Antibody edits against a DUF5619 domain-containing protein

The binder, an antibody Fv, covers a surface of helices, strands and loops on a DUF5619 domain-containing protein from Archaeoglobales. This surface mixes aromatic and aliphatic side chains with arginines, acids and asparagines.

Target sequence: MEVEVKIKDYEIDFEKATSLANSIASNFGEAMLLSWCDYKRGVRNPDVECCGENSWEIYAKNRGGNLKIKINEDYAFMFRIQ

Starting design: VH: DVQLQESGPSLVKPSQTLSLTCSVTGDSITSDSWSWIRKFPGNRLEYMGYVFDEEDTHYNPSLKSRISITRDTSKNQYYLDLNSVTTEDTATYYCANDLLDYWGQGTLVTVSA VL: DIVLTQSPATLSVTPGNSVSLSCRASQSIYFNLHWYQQKSHESPRLLIKYTFLRNSGIPSRFRGRGRGTRFRLSINSVETEDFGMYFCQQNFRKNVTFGGGTKLEIK

The predicted pose of the binder on its target:
């Protein structure tokens, strides 16, 4: 499942984007944030030293990640929903 | 809900291998990575490592030569083996999932002559 | 390893007052800092994940702030059930580490 959020005329930062993503995810069940990517700063979690450019996403899918939330072109979050 | 329970000996002699089992109920162990954490006297917590599968396993470097974490998907269990224990390995041992949001009750293991 | 230094070691407070606990990382861990409570004879309980996200069922009096190397856990209007140990934990690297803990006790 994937949710895409487009926010017009407002530059959202990581803290607000994470809070928004978590709020959205919580509407689908008990949500646990597993991994994410901050494209604006080039930071991702986990920082997997091998395995290519989508390694943070594969990490989450291997651990029950079943919801991806994208906010603009700036942030993406992987959640486990139970 | 996911539940974890540790089992194993409460007393181990120095130089022996400490072996613990974590039984997982409420979910398949193939759906997450599974960790061992220990708490020493004096309230210090130490992350020991995790297992996902044979190619995705991590051990704390301070334990790397002595530790093995394995799983048995048919029993829905995973295991800690810590070799060559000393009295400094006396601690409460916890199993937990990858993000440490589900924890077992903990089991005290004393290493004593 | 990423070292997490918690301060103070012990914090005495009268119920109803507010407190703030500190966790400092030896290198930047972005927002990958989590807070746990552990009461006597219990397993750790996850309070705050990723600096500021309260875990399910955690009261709103618990709030997290920080970024990079400096993090704080605030407890507004401390209740008697809040006394115990508090640990910070980072998962920025595979080798997860915990802080040394802060004991919150009744004044």
């Amino acid at each position: 499942m994937e949710v895409e959020v487009k926010i017009k005329d407002y530059e959202i930062d990581f803290e607000k984007a994470t809070s928004l993503a978590n709020s959205i995810a919580s509407n689908f069940g008990e949500a646990m944030l597993l991994s994410w990517c901050d494209y604006k700063r080039g930071v991702r979690n986990p920082d997997v030293e091998c395995c290519g450019e989508n390694s943070w996403e594969i990490y989450a899918k291997n651990r029950g990640g079943n919801l991806k939330i994208k906010i603009n072109e700036d942030y993406a979050f992987m959640f486990r929903i139970q | 809900d996911v539940q974890l329970q540790e089992s194993g000996p409460s007393l181990v002699k120095p130089s022996q291998t400490l072996s613990l089992t974590c039984s997982v109920t409420g979910d398949s162990i193939t759906s997450d990575s599974w960790s061992w954490i220990r708490k020493f006297p004096g309230n210090r917590l130490e992350y020991m490592g995790y297992v996902f599968d044979e190619e995705d396993t991590h051990y704390n470097p301070s334990l790397k030569s002595r530790i093995s974490i394995t799983r048995d998907t048919s029993k829905n269990q995973y295991y800690l083996d810590l070799n060559s224990v000393t009295t400094e390995d006396t601690a409460t041992y916890y199993c937990a999932n990858d993000l440490l949001d589900y924890w077992g009750q903990g089991t005290l293991v004393t290493v004593s002559a | 390893d990423i070292v997490l230094t918690q301060s103070p070691a012990t914090l005495s407070v009268t119920p109803g007052n507010s407190v703030s606990l500190s966790c400092r990382a030896s290198q930047s861990i972005y927002f990958n800092l989590h807070w746990y409570q552990q009461k006597s004879h219990e397993s750790p309980r996850l309070l705050i994940k990723y600096t500021f996200l309260r875990n399910s069922g955690i009261p709103s009096r618990f709030r997290g702030r920080g970024r990079g190397t400096r993090f704080r856990l605030s407890i507004n209007s401390v209740e008697t059930e809040d006394f115990g140990m508090y640990f910070c934990q980072q998962n920025f690297r595979k080798n997860v580490t915990f802080g040394g803990g802060t004991k919150l006790e009744i004044k």

HC and LC mark residues of the binder's heavy and light chains, and unprefixed residues belong to the target. Numbering is sequential along each chain rather than by an antibody scheme. Every structure and binding effect here comes from computational prediction, not measurement. Each mutant is built on and compared with the current lead, initially the starting design.

1. LC F52→N/LC N91→S is predicted to be very harmful. In the current lead, LC F52 in CDR-L2 rests against the helical residues E15 and T18, while LC N91 in CDR-L3 only grazes N45. The mutant cannot be placed reliably on the target, so its contacts offer no explanation and neither edit can be singled out. Both are dropped.

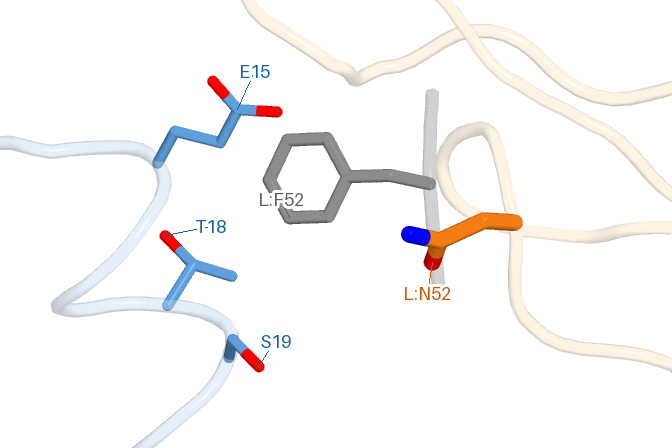
LC F52→N beside E15, T18 and S19, with the old side chain gray, the new one orange and target residues blue. Only one of the repeated predictions is pictured each time, with dashes for its possible hydrogen bonds; the text goes by what most predictions agree on, which may be fewer bonds.

2. HC D56→E/HC D101→E is predicted to strengthen binding and becomes the current lead. Each acid grows by a methylene group. HC E56 in CDR-H2 keeps the salt bridge to R63, whereas HC E101 in CDR-H3 loses the bridge to R80 and most of the contact with M32. Elsewhere, HC Y102 replaces LC K49 against M32, LC Y50 meets W36, and LC L53 leaves T18. This mixed exchange does not clearly explain the gain.

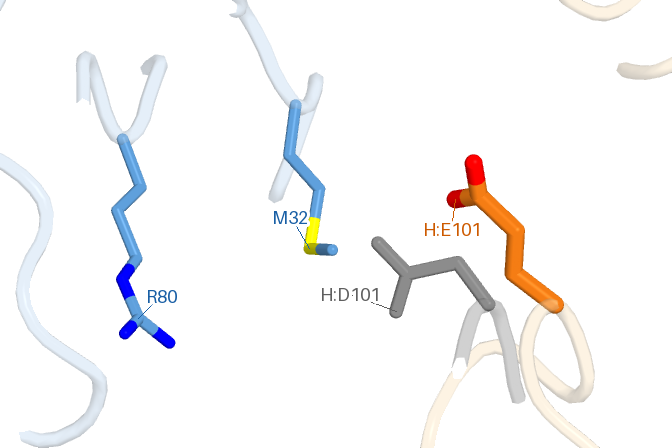
HC D101→E with the target's M32 and R80.

3. With HC D98→E, predicted binding is improved, and the edit is kept. Aspartate at this CDR-H3 position hydrogen-bonds to Y59. Glutamate preserves that bond, lies against the tyrosine and forms a salt bridge with R63, while HC E101 settles onto M32. The longer side chain plausibly helps by bringing R63 within reach.

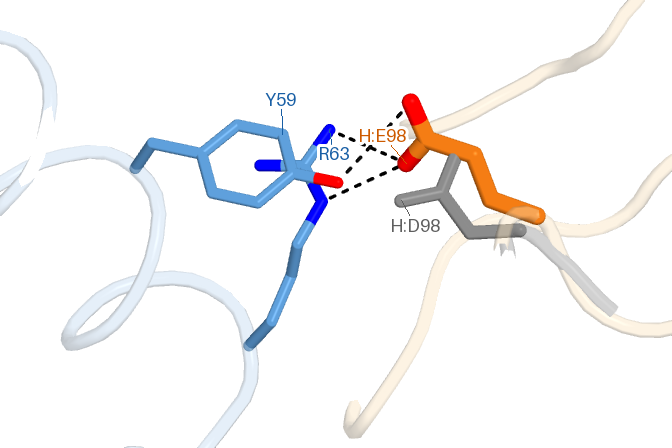
HC D98→E with the target's Y59 and R63.

4. HC D53→N/LC F52→L is expected to be a weaker binder and is set aside. HC position 53, in CDR-H2, has no stable target contact in either form. LC F52 spans F14, E15 and T18, but the smaller leucine reaches only E15. HC Y102 leaves M32, and new polar links to R80 and the A31 backbone apparently fail to compensate. Either edit could be responsible.

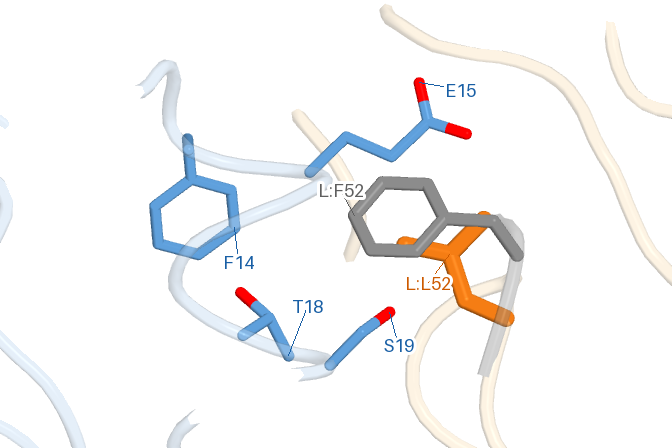
LC F52→L with the target's F14, E15, T18 and S19.

5. HC E101→N/LC F52→L is predicted to weaken binding, so the current lead stands. HC N101 lies against M32 as the glutamate does. LC L52 again retains only E15, and HC Y102 again leaves M32. The repetition casts suspicion on the leucine, although it is never tested alone.

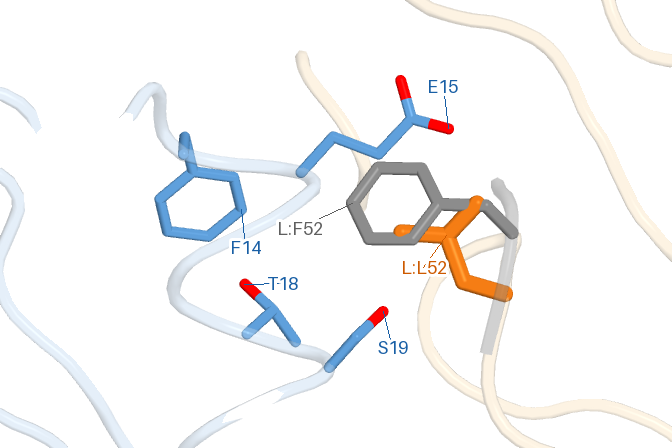
LC F52→L shown near the target's F14, E15, T18 and S19.

6. With HC F52→S, the modelled interaction gets much weaker, and the edit is discarded. This CDR-H2 ring lies against N62 and R63, whereas serine scarcely reaches R63. The salt bridge from HC E56 to R63 also disappears, amid shifts around M32, W36 and R80. The ring probably provides both a broad packing surface and support that holds the arginine near its acidic partner.

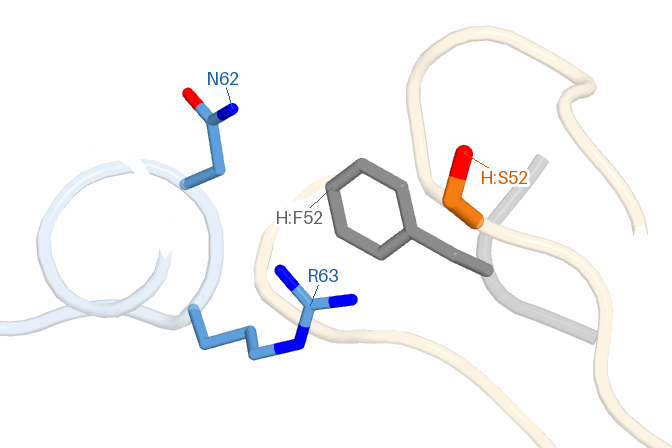
HC F52→S with the target's N62 and R63.

7. HC N97→Y/HC E98→W is expected to be a far weaker binder and is not kept. In CDR-H3, HC Y97 turns a marginal contact with M32 into packing and hydrogen-bonds to R80. HC W98 keeps the interactions with Y59 but cannot form the salt bridge to R63. Losing touch with R63, or crowding from adjacent large rings, may outweigh the added contacts.

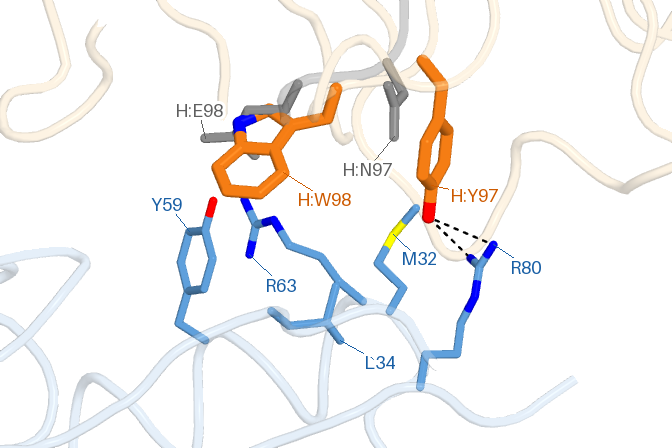
HC N97→Y/HC E98→W with the target's M32, L34, Y59, R63 and R80.

8. For LC Y30→V/LC F52→Y, predicted binding is sharply reduced, and both edits are dropped. LC Y30 in CDR-L1 fits against W36, R41 and V43 and hydrogen-bonds to D38. Valine, short and without a hydroxyl, keeps only V43, though LC F31 picks up R41. LC Y52 holds F14 and E15 but loses T18. Removing LC Y30 looks the likelier cause, but the pair cannot establish that.

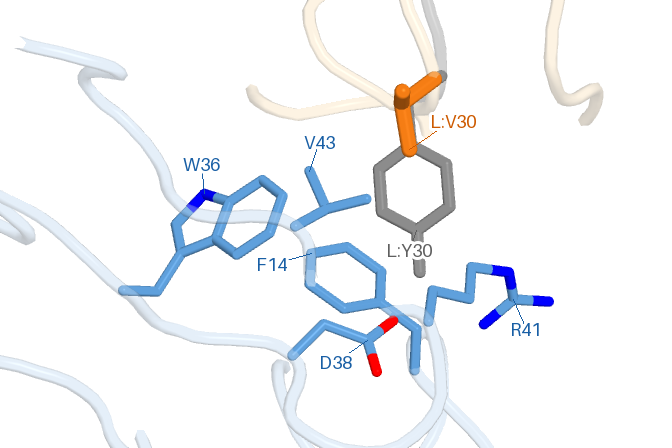
LC Y30→V with the target's F14, W36, D38, R41 and V43.

9. HC E98→D/LC Y50→H is predicted to be harmful and is set aside. HC D98 still engages Y59 but gives up the bridge to R63, and HC E101 leaves M32. In CDR-L2, histidine stays against W36 and hydrogen-bonds to it, but loses the tyrosine's contact with L33 and bond to N45. Reversing mutant 3 could account for the decline, leaving the histidine's own effect uncertain.

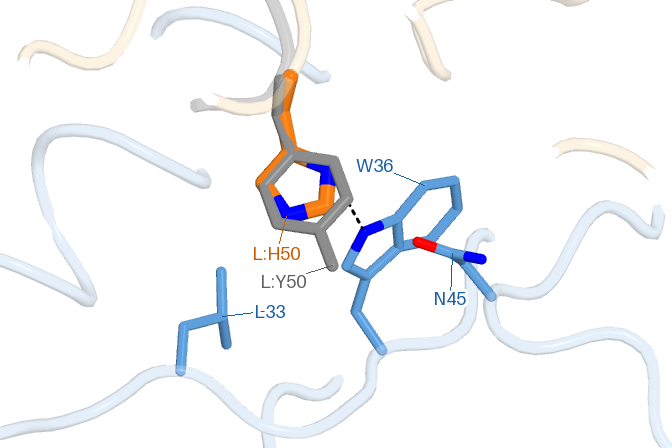
LC Y50→H with the target's L33, W36 and N45.

10. With HC S33→T/LC F92→Y, the modelled interaction gets weaker, and the current lead stays. Threonine in CDR-H1 preserves the serine's hydrogen bond to R63. In CDR-L3, LC F92 brushes V43, while tyrosine finds no lasting contact. Both edits add a little bulk, but these small contact changes do not explain the loss.

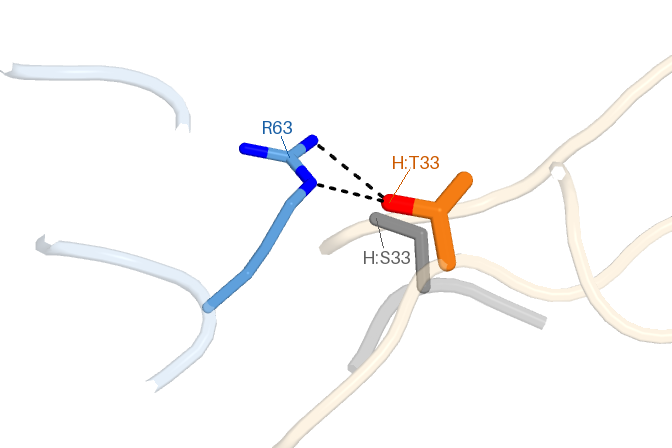
HC S33→T with the target's R63.

11. LC F52→N is predicted to be harmless, leaving binding about the same, and is not adopted. Asparagine gives up the ring's contacts with F14, E15 and T18, and LC Y30 loses D38 and R41. Meanwhile LC F31 gains T18 and L33, and HC E101 bridges to R80, which may compensate. The ring thus seems dispensable, so lost packing alone cannot explain mutants 4 and 5. The predicted loss in mutant 1 may reflect LC N91→S, the combination or the earlier background.

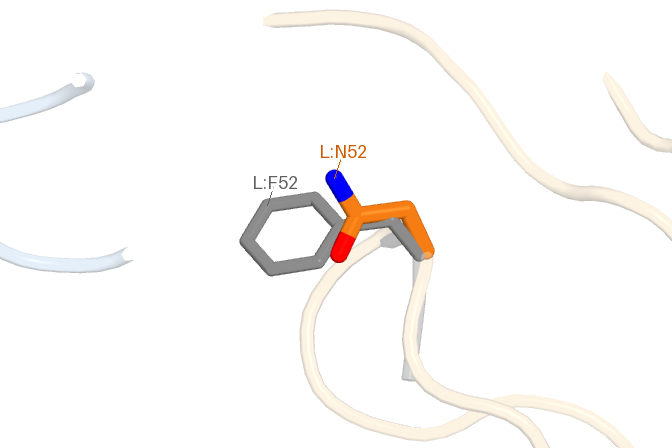
LC F52→N with the old binder overlaid on the new pose and no target residue near enough to draw.

12. HC L99→Q/LC F31→L is expected to be a stronger binder and becomes the current lead. In CDR-H3, glutamine keeps L34, releases M32 and adds a hydrogen bond to Y59. In CDR-L1, phenylalanine contacts only F14, whereas leucine also meets E15 and T18. Among other shifts, HC E101 bridges to R80 and LC N32 bonds to W36. Both the amide's polar link and the leucine's fit along the helix could contribute.

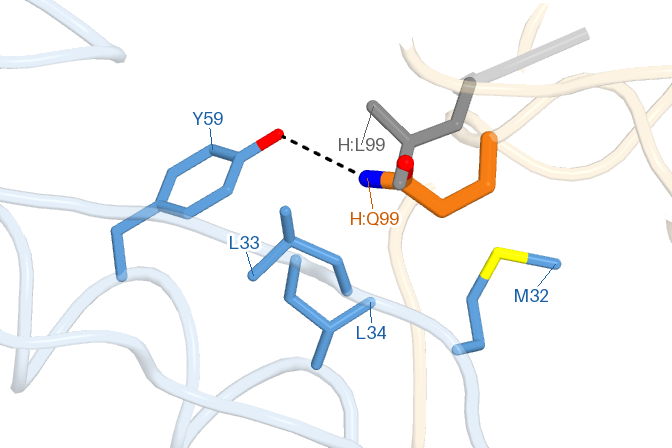
HC L99→Q with the target's M32, L33, L34 and Y59.

13. LC L31→V is predicted to weaken binding, so leucine stays. Valine keeps F14 and gains W36 but loses E15 and T18. The bond from LC N32 to W36 goes too, and HC D32 replaces HC E101 as the partner of R80. Valine is probably too short to cover the helix as leucine does.

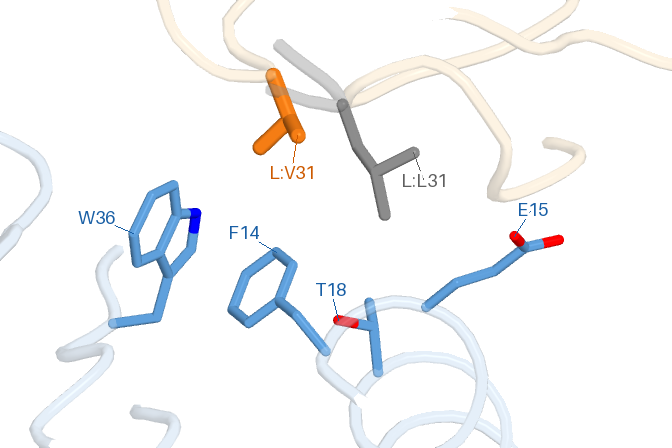
LC L31→V with the target's F14, E15, T18 and W36.

14. HC S33→G/LC N91→D is predicted to be helpful, and both edits are carried forward. Glycine gives up the serine's hydrogen bond and only skims R63, while LC position 91 remains in faint contact with N45. The gains appear elsewhere: HC F52 regains packing against R63, and LC Y50 hydrogen-bonds to the L33 backbone. Removing the serine may let neighbours settle, but the edited residues' own contacts do not explain the result.

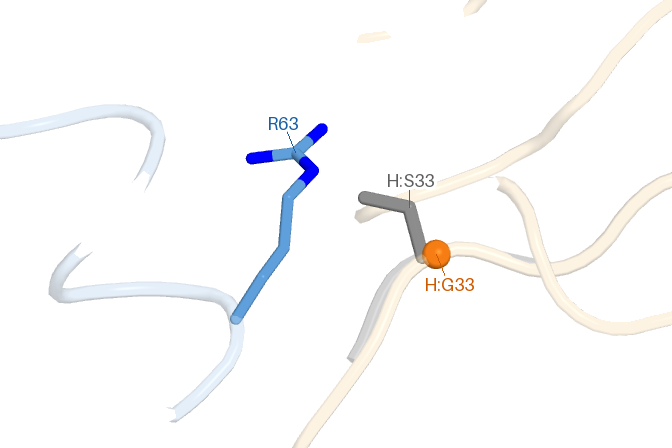
HC S33→G with the target's R63.

15. With HC E98→T, predicted binding is essentially unchanged, and glutamate is retained. Threonine loses the Y59 interactions and the salt bridge but still rests against R63. The contacts gained in mutant 14 disappear, while LC L53 meets L33. In this background the charge seems unnecessary, perhaps because HC Q99 already bonds to Y59 and HC E56 pairs with R63.

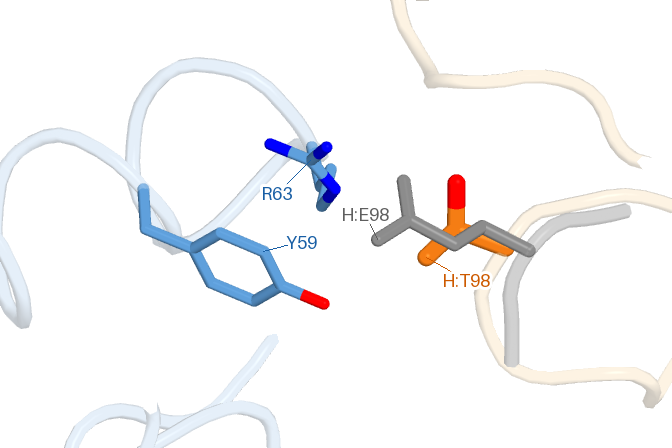
HC E98→T with the target's Y59 and R63.

The best design overall is mutant 14, which is expected to be a much stronger binder than the start and has a confidently modelled interface. It carries HC S33→G/HC D56→E/HC D98→E/HC L99→Q/HC D101→E and LC F31→L/LC N91→D.

Final design: VH: DVQLQESGPSLVKPSQTLSLTCSVTGDSITSDGWSWIRKFPGNRLEYMGYVFDEEETHYNPSLKSRISITRDTSKNQYYLDLNSVTTEDTATYYCANEQLEYWGQGTLVTVSA VL: DIVLTQSPATLSVTPGNSVSLSCRASQSIYLNLHWYQQKSHESPRLLIKYTFLRNSGIPSRFRGRGRGTRFRLSINSVETEDFGMYFCQQDFRKNVTFGGGTKLEIK

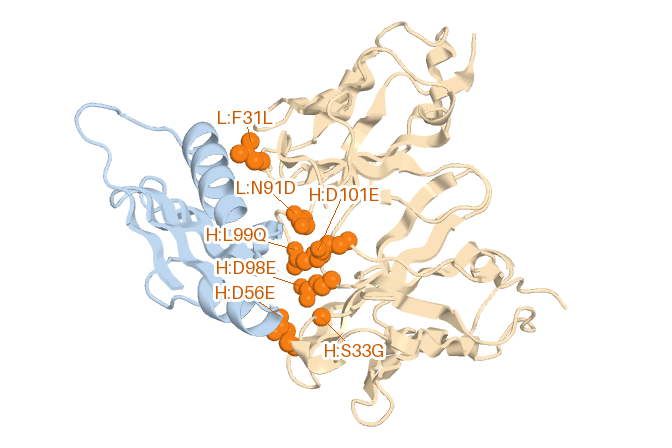
The whole final complex, with the target pale blue, the binder pale orange and side chains that differ from the start as orange spheres.

Around Y59, N62 and R63, the predictions favor an aromatic ring at HC 52 and a side chain at HC 98 that reaches R63, either glutamate or, in the final background, threonine. Against F14, E15 and T18, they favor leucine over valine at LC 31. These preferences rest on single edits.

With less certainty, they favor glutamates at HC 56 and HC 101 facing R63 and R80, glutamine at HC 99 beside L34 and Y59, and glycine at HC 33 together with aspartate at LC 91. Tyrosines at LC 30 and LC 50 appear to suit the strand surface by combining packing with hydrogen bonds. The clearest thing to avoid is shrinking HC F52 to serine. Paired edits also argue against valine at LC 30, large rings at both HC 97 and HC 98, and leucine at LC 52, although asparagine alone is tolerated there.